The target was a Lar family restriction alleviation protein from Eubacteriales.

Target sequence: MSVKIPTICPYCGGKVIFTDSAVLYGGKSYGDIYLCTNCNASVGVHNGTRRPLGTLANSVLKLKRQEVHRVFDGWWKAQKLGHGEAYRWLAGQMKLPVHRTHIGQFDMVQCEQTIQAVYAAQTEKEAA

Starting nanobody, numbered sequentially along its chain: EVQLVESGGGLVQAGGSLRLSCVASGIDVSFEILAWYRQPPGNERDWVATIDGGSTYYADSVKGRFTVSRDNAKNTLYLQMNSLEPEDTATYYCWDYFENIWGQGTLVTVSS

A model of the two together, with the target as the first chain:
């Protein structure tokens, strides 16, 4: 299920605008974002589109999602899995439908669960 | 088709309590970001509360008086409203973030 274009922030009810990420990063742009003008929650877009990459997130959650990507992507690429195989595995671990298994949509608890699932899989492989 | 249907509105005296329900179909509430909004007569919709995973968020004006919750087995979102004030008079809507879908609303009138 695709994430619809956000117009209202779910976390504070503030107006969401489409703007350059430079407004959050001291004038340095990392592309376009949807930004809540009240609480600064934001999300990036797929290159060359207005399609959001996931849900709005505050700075803490954005950093956590980045950590999850580093840990999870590093692991499944080292296992030589395809992207789809990796996300089907993750959906099983998280007990989520595959269409809701997107790190860009994960809350803090789901992010931590992902990291722990990857570490558990690494530990089992090393012990074998 | 995704649908959200609110119920539980009515007339209540100031200081009273009321619980609103929002029954969902076509989505599983346990995997959604869901919110309550309200539209006072003649005014814009105002955010009231959100539930996302195990976290809840509240507008300052309702903090401590309102509680958002869900019952995953019944696929239902709730808003428990306590210590109601006349300023809480509004049509209350539930909203799903992922689908950007609103219910049709349920009217709450708080009399002094």
């Amino acid at each position: 299920m695709s994430v619809k274009i956000p117009t209202i922030c779910p976390y504070c009810g503030g107006k969401v605008i489409f703007t350059d990420s430079a407004v959050l990063y001291g004038g340095k742009s990392y592309g376009d974002i949807y930004l809540c003008t009240n609480c600064n929650a934001s999300v990036g877009v797929h290159n060359g589109t207005r399609r959001p990459l996931g849900t709005l997130a505050n700075s803490v959650l954005k950093l956590k999602r980045q950590e999850v990507h580093r840990v999870f992507d590093g692991w499944w690429k080292a296992q030589k899995l395809g992207h789809g195989e990796a996300y089907r595995w993750l959906a099983g671990q998280m007990k989520l439908p595959v269409h809701r298994t997107h790190i860009g949509q994960f809350d803090m608890v789901q992010c931590e669960q992902t990291i722990q699932a990857v570490y558990a899989a690494q530990t089992e492989k090393e012990a074998a | 088709e995704v649908q959200l249907v609110e119920s539980g509105g009515g007339l209540v005296q100031a200081g009273g309590s009321l619980r609103l329900s929002c029954v969902a179909s076509g989505i599983d509430v346990s995997f959604e970001i869901l919110a309550w909004y309200r539209q006072p007569p003649g005014n814009e919709r105002d955010w009231v509360a959100t539930i996302d995973g195990g976290s809840t968020y509240y507008a300052d004006s309702v903090k401590g008086r309102f509680t958002v919750s869900r019952d995953n087995a019944k696929n239902t979102l709730y808003l428990q409203m306590n210590s109601l004030e006349p300023e809480d008079t509004a049509t209350y809507y539930c909203w799903d973030y992922f689908e950007n879908i609103w219910g049709q609303g349920t009217l709450v009138t708080v009399s002094s």

All structures and binding outcomes here were predicted, and none was measured.

In the first step, G54K+Y97G placed below the starting baseline in predicted binding. Binder Y97, in CDR3, had rested against target P6, P10 and T55 and hydrogen-bonded to the L56 backbone, while binder G54 only grazed target D107. The variant had no reliable pose. Losing the tyrosine seemed the likelier cause, though the substitutions were not separated.

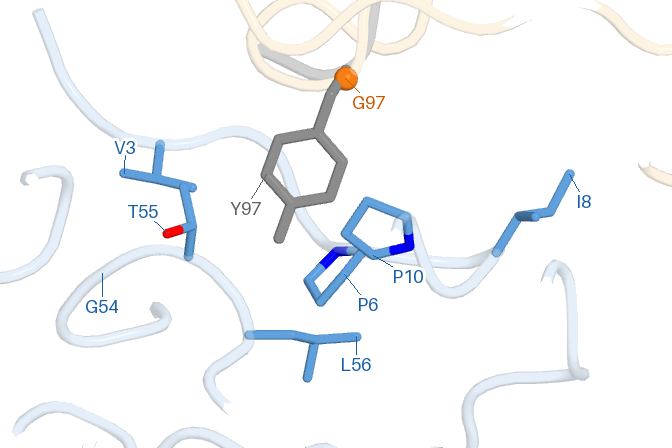
Y97G is shown near target P6, P10, T55 and L56, with the old side chain gray, the new residue orange and the target blue. Each close-up shows one of several predicted models, with close polar atoms joined by dashes; the discussion ignores those that don't recur across predictions.

The E32R+F98R variant was a weaker predicted binder than the baseline. Binder E32 in CDR1 had formed a salt bridge with target R100, and F98 in CDR3 had contacted target V3, T55, R100 and Q105. Two added positive charges near R100 may have been repelled, but the placement was too uncertain to tell.

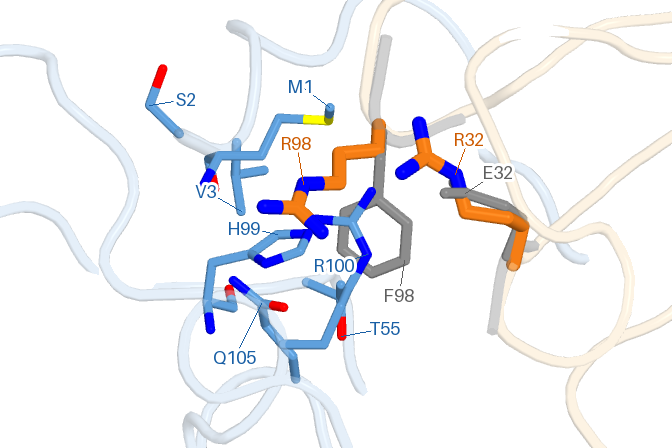
E32R+F98R is overlaid on the earlier pose, near target V3, T55, R100 and Q105.

With Y57D, predicted binding worsened. The CDR2 tyrosine had leaned on target Y11, and no dependable pose remained. A short, charged aspartate probably could not replace that aromatic contact.

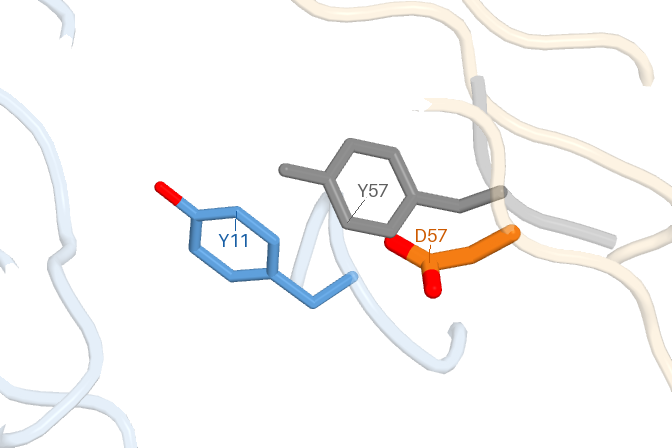
Y57D appears beside target Y11.

Modeling suggested that, upon T50N+Y97P, the binder lost affinity. Binder T50 in CDR2 had touched target P10 and hydrogen-bonded to its backbone. Proline removed the Y97 ring and might also have bent CDR3, so either substitution could explain the uncertain docking.

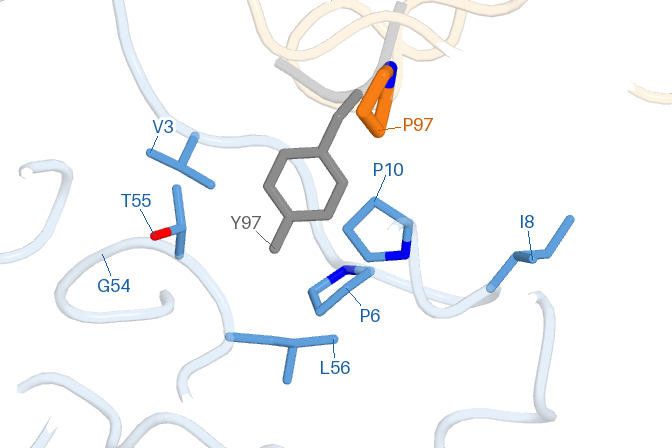
Y97P is overlaid on the earlier pose, near target P6, P10, T55 and L56.

The predicted binding of D52E+Y97G was judged worse than the baseline's. Binder D52 in CDR2 had hydrogen-bonded to target Y11, close to the similarly charged D107. Glutamate kept that charge while glycine again removed the Y97 ring, and no convincing complex emerged.

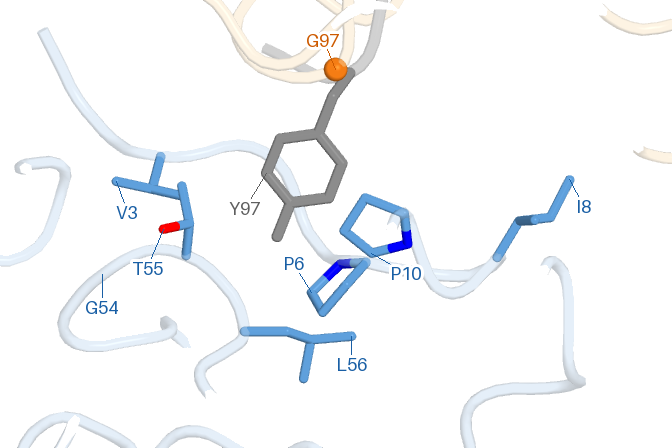
Y97G is shown with target P6, P10, T55 and L56.

The computed outcome of Y57M+E99Q was negative for binding. Binder E99 in CDR3 had only brushed target M1 and K4, making loss of the ring against target Y11 the more plausible cause. Without a trustworthy pose, this remained an inference.

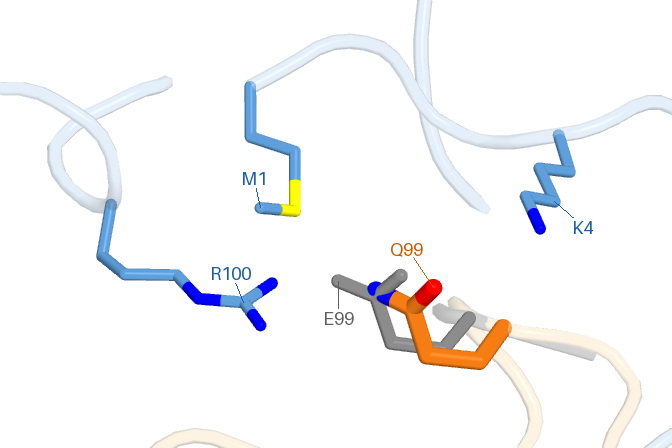
E99Q appears near target M1, K4 and R100.

Prediction placed F98R+N100D about level with the baseline, which was kept. Binder R98 traded the phenylalanine's packing for a hydrogen bond to the target Q105 backbone, and binder position 100 lost steady contact with target K4. An aromatic ring at 98 therefore seemed dispensable.

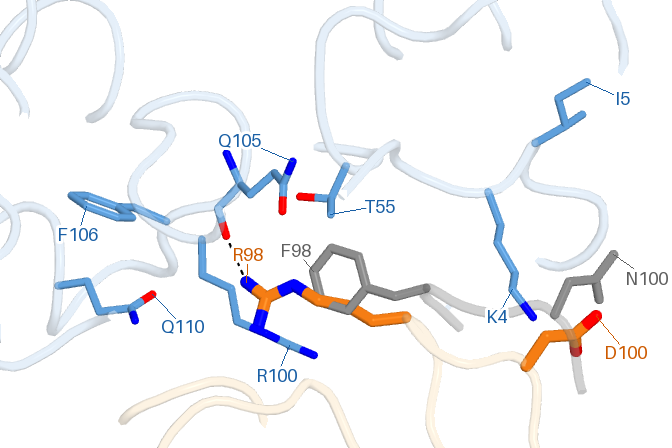
F98R+N100D is shown with target K4, T55, R100 and Q105.

The E32D+F98M variant was a stronger predicted binder and became the baseline. The shorter D32 scarcely reached target R100, M98 kept target V3 and T55, and binder Y97 gained contact with V3. Flexible methionine may have let CDR3 settle better, but neither substitution could be credited alone.

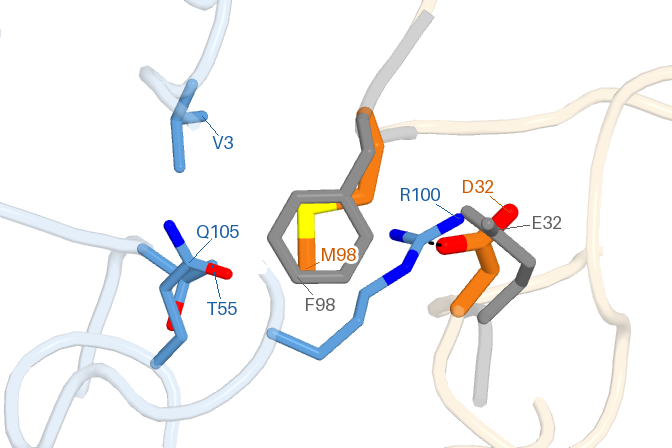
E32D+F98M appears with target V3, T55, R100 and Q105.

With I33V, predicted binding worsened sharply. Binder I33 in CDR1 had nestled against target P10 and T55. Removing a single methyl group left no reliable pose, suggesting that this spot needed to be filled closely.

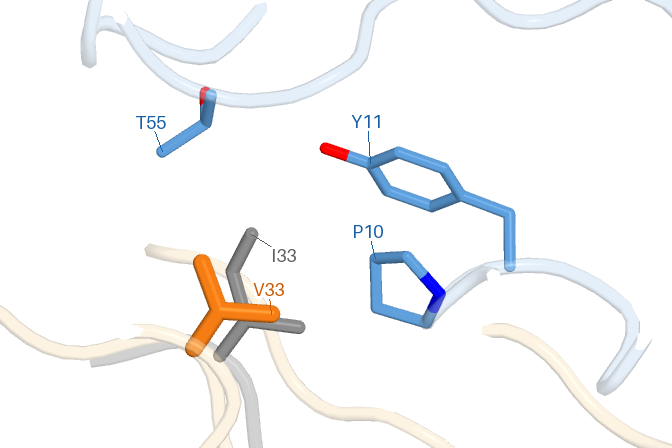
I33V is shown beside target P10, Y11 and T55.

Modeling suggested that, upon I27V+T50I, the binder lost much of its affinity. Binder I27 had made no lasting target contact, whereas T50 lay against target P10. Isoleucine both added bulk there and removed a hydrogen bond, and the uncertain pose could not distinguish these effects.

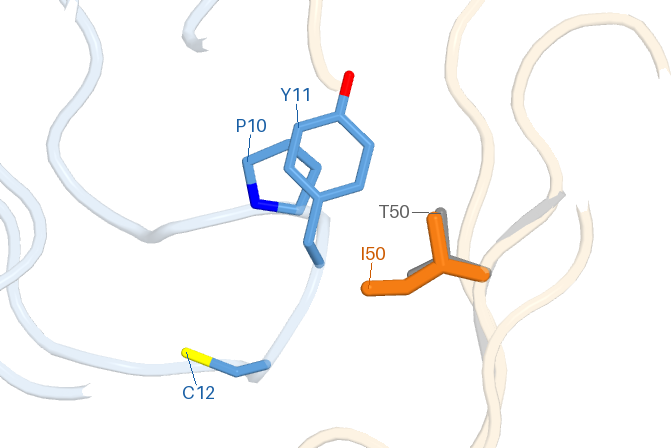
T50I is overlaid on the earlier pose, near target P10, Y11 and C12.

D32R was judged roughly equivalent to the baseline in predicted binding and was not kept. Binder R32 contacted target M1 instead of R100, while binder M98 lost target V3 and T55. The aspartate's faint contact had apparently left little to lose.

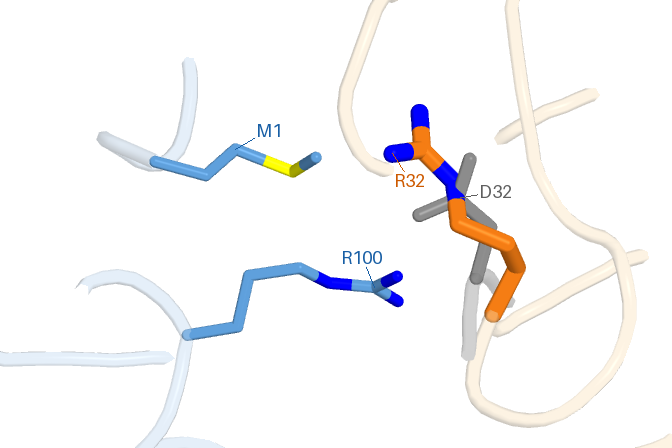
D32R appears with target M1 and R100.

The computed outcome of F31L was positive for binding, and it was carried forward. The CDR1 phenylalanine had touched target L96, P97 and R100. Leucine gave up L96, but its backbone hydrogen-bonded to R100, and binder E99 gained packing against target M1. The smaller side chain perhaps let the loop approach more closely.

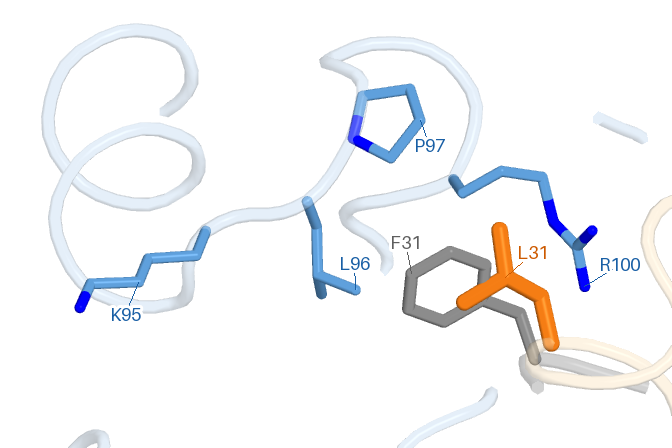
F31L is shown near target L96, P97 and R100.

Prediction placed T50A+D52F above the baseline, and both substitutions were kept. Binder A50 lost the hydrogen bond to target P10 and only skimmed it. F52 gave up the hydrogen bond to target Y11 but lay against both Y11 and D107. Elsewhere, binder L31 exchanged target P97 for L96, and Y97 added packing against target L56. Replacing an acid near D107 with a ring plausibly relieved repulsion, though this was not isolated. The T50 hydrogen bond now looked dispensable, pointing to bulk as the earlier trouble with isoleucine.

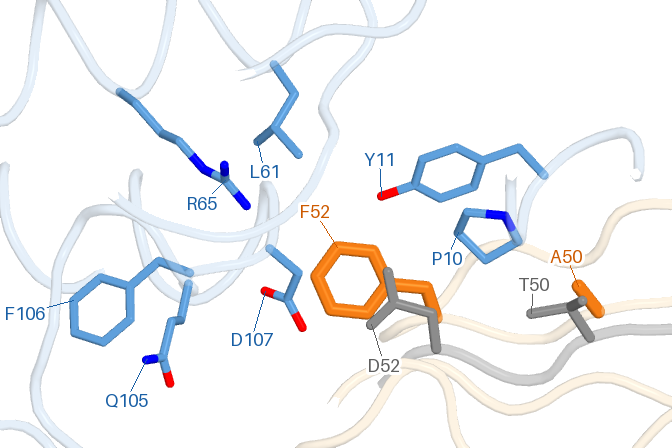
T50A+D52F appears with target P10, Y11 and D107.

The I33G+Y97W variant was a far weaker predicted binder than the baseline. Binder I33 had covered target P10, Y11 and T55, and Y97 had spanned target V3, P6, P10, T55 and L56. No credible pose remained. Glycine probably left a gap, while tryptophan was bulkier than tyrosine and lacked its hydroxyl.

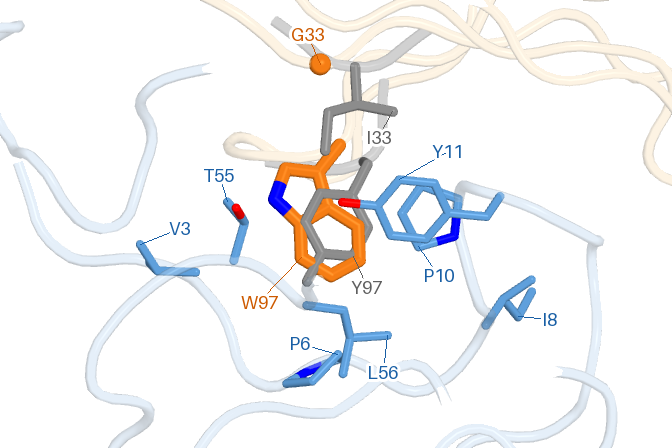
I33G+Y97W is shown with target P6, P10, Y11, T55 and L56.

With D32E+N100D, predicted binding improved, giving a new baseline. Binder D32 had by then regained the salt bridge to target R100, and glutamate preserved it. Binder D100 settled against target K4, which asparagine had only grazed. Longer reach at 32 or an acid beside the lysine could each have helped.

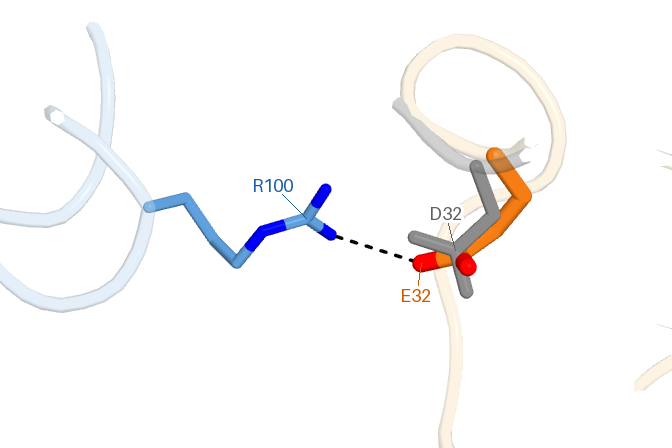
D32E appears beside target R100.

Modeling suggested that, upon W95N+Y97K, the binder suffered a large loss of affinity. Binder W95 in CDR3 had covered target I8 and P10, next to the patch held by Y97. The variant could not be placed reliably, probably because polar side chains suited this largely nonpolar surface poorly.

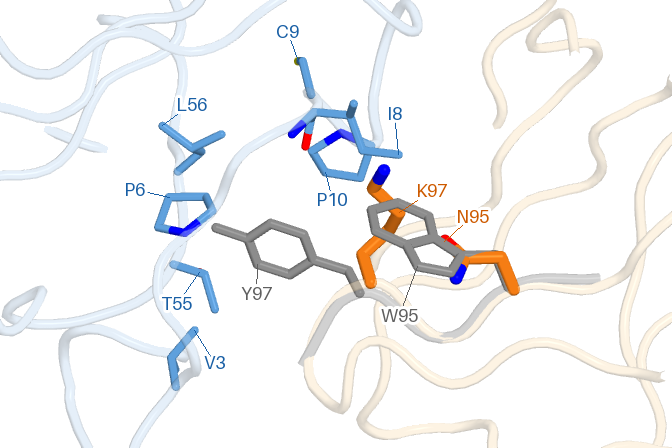
W95N+Y97K is overlaid on the earlier pose, near target I8, P10, T55 and L56.

The predicted binding of I33T was judged far worse than the baseline's. Threonine kept target P10 but lost Y11 and T55. Binder L31 also lost its packing and hydrogen bond with target R100, and Y97 lost target V3. As with valine, a smaller side chain seemed unable to fill the site.

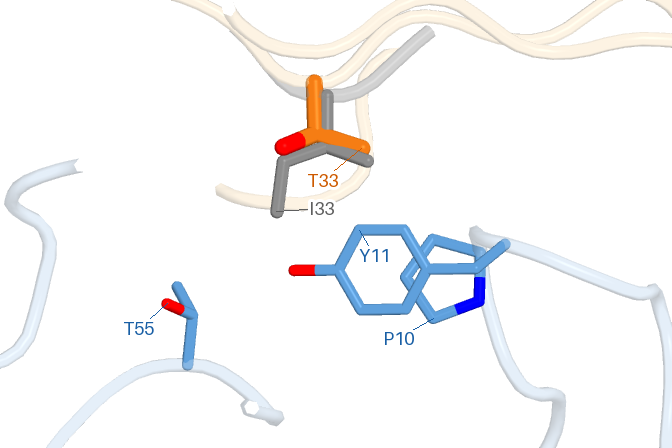
I33T is shown beside target P10, Y11 and T55.

The best design carried F31L+T50A+D52F+F98M+N100D, with position 32 back at glutamate. It was predicted to bind far better than the start, with a confidently modeled interface.

Final sequence: EVQLVESGGGLVQAGGSLRLSCVASGIDVSLEILAWYRQPPGNERDWVAAIFGGSTYYADSVKGRFTVSRDNAKNTLYLQMNSLEPEDTATYYCWDYMEDIWGQGTLVTVSS

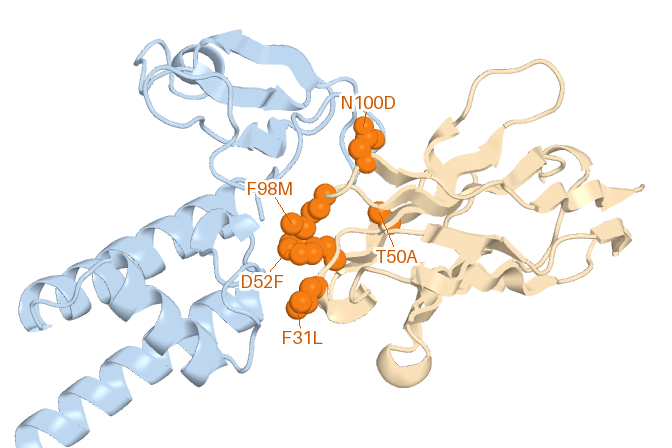
The final complex is shown with the target pale blue, the binder pale orange and the side chains that differ from the start as orange spheres.

Overall, the predictions favored hydrophobic and aromatic cover for the target loop around I8, P10 and Y11 and for nearby T55. On the binder, that meant isoleucine at 33, the most clearly isolated requirement, and tyrosine at 97, which also hydrogen-bonded to the target L56 backbone. Binder W95 covered target I8 and P10, rings at 52 and 57 met target Y11, and a small residue sufficed at 50. Framework Y37, W47 and W102 contacted the same loop but were never varied.

At the edges, the predictions favored leucine at 31 and, within paired substitutions, methionine at 98 and acids at binder 32 and 100, facing target R100 and K4 respectively. They disfavored shrinking I33 or removing the Y57 ring, as well as combinations that replaced W95 or Y97, enlarged residue 50, or put arginine at both 32 and 98.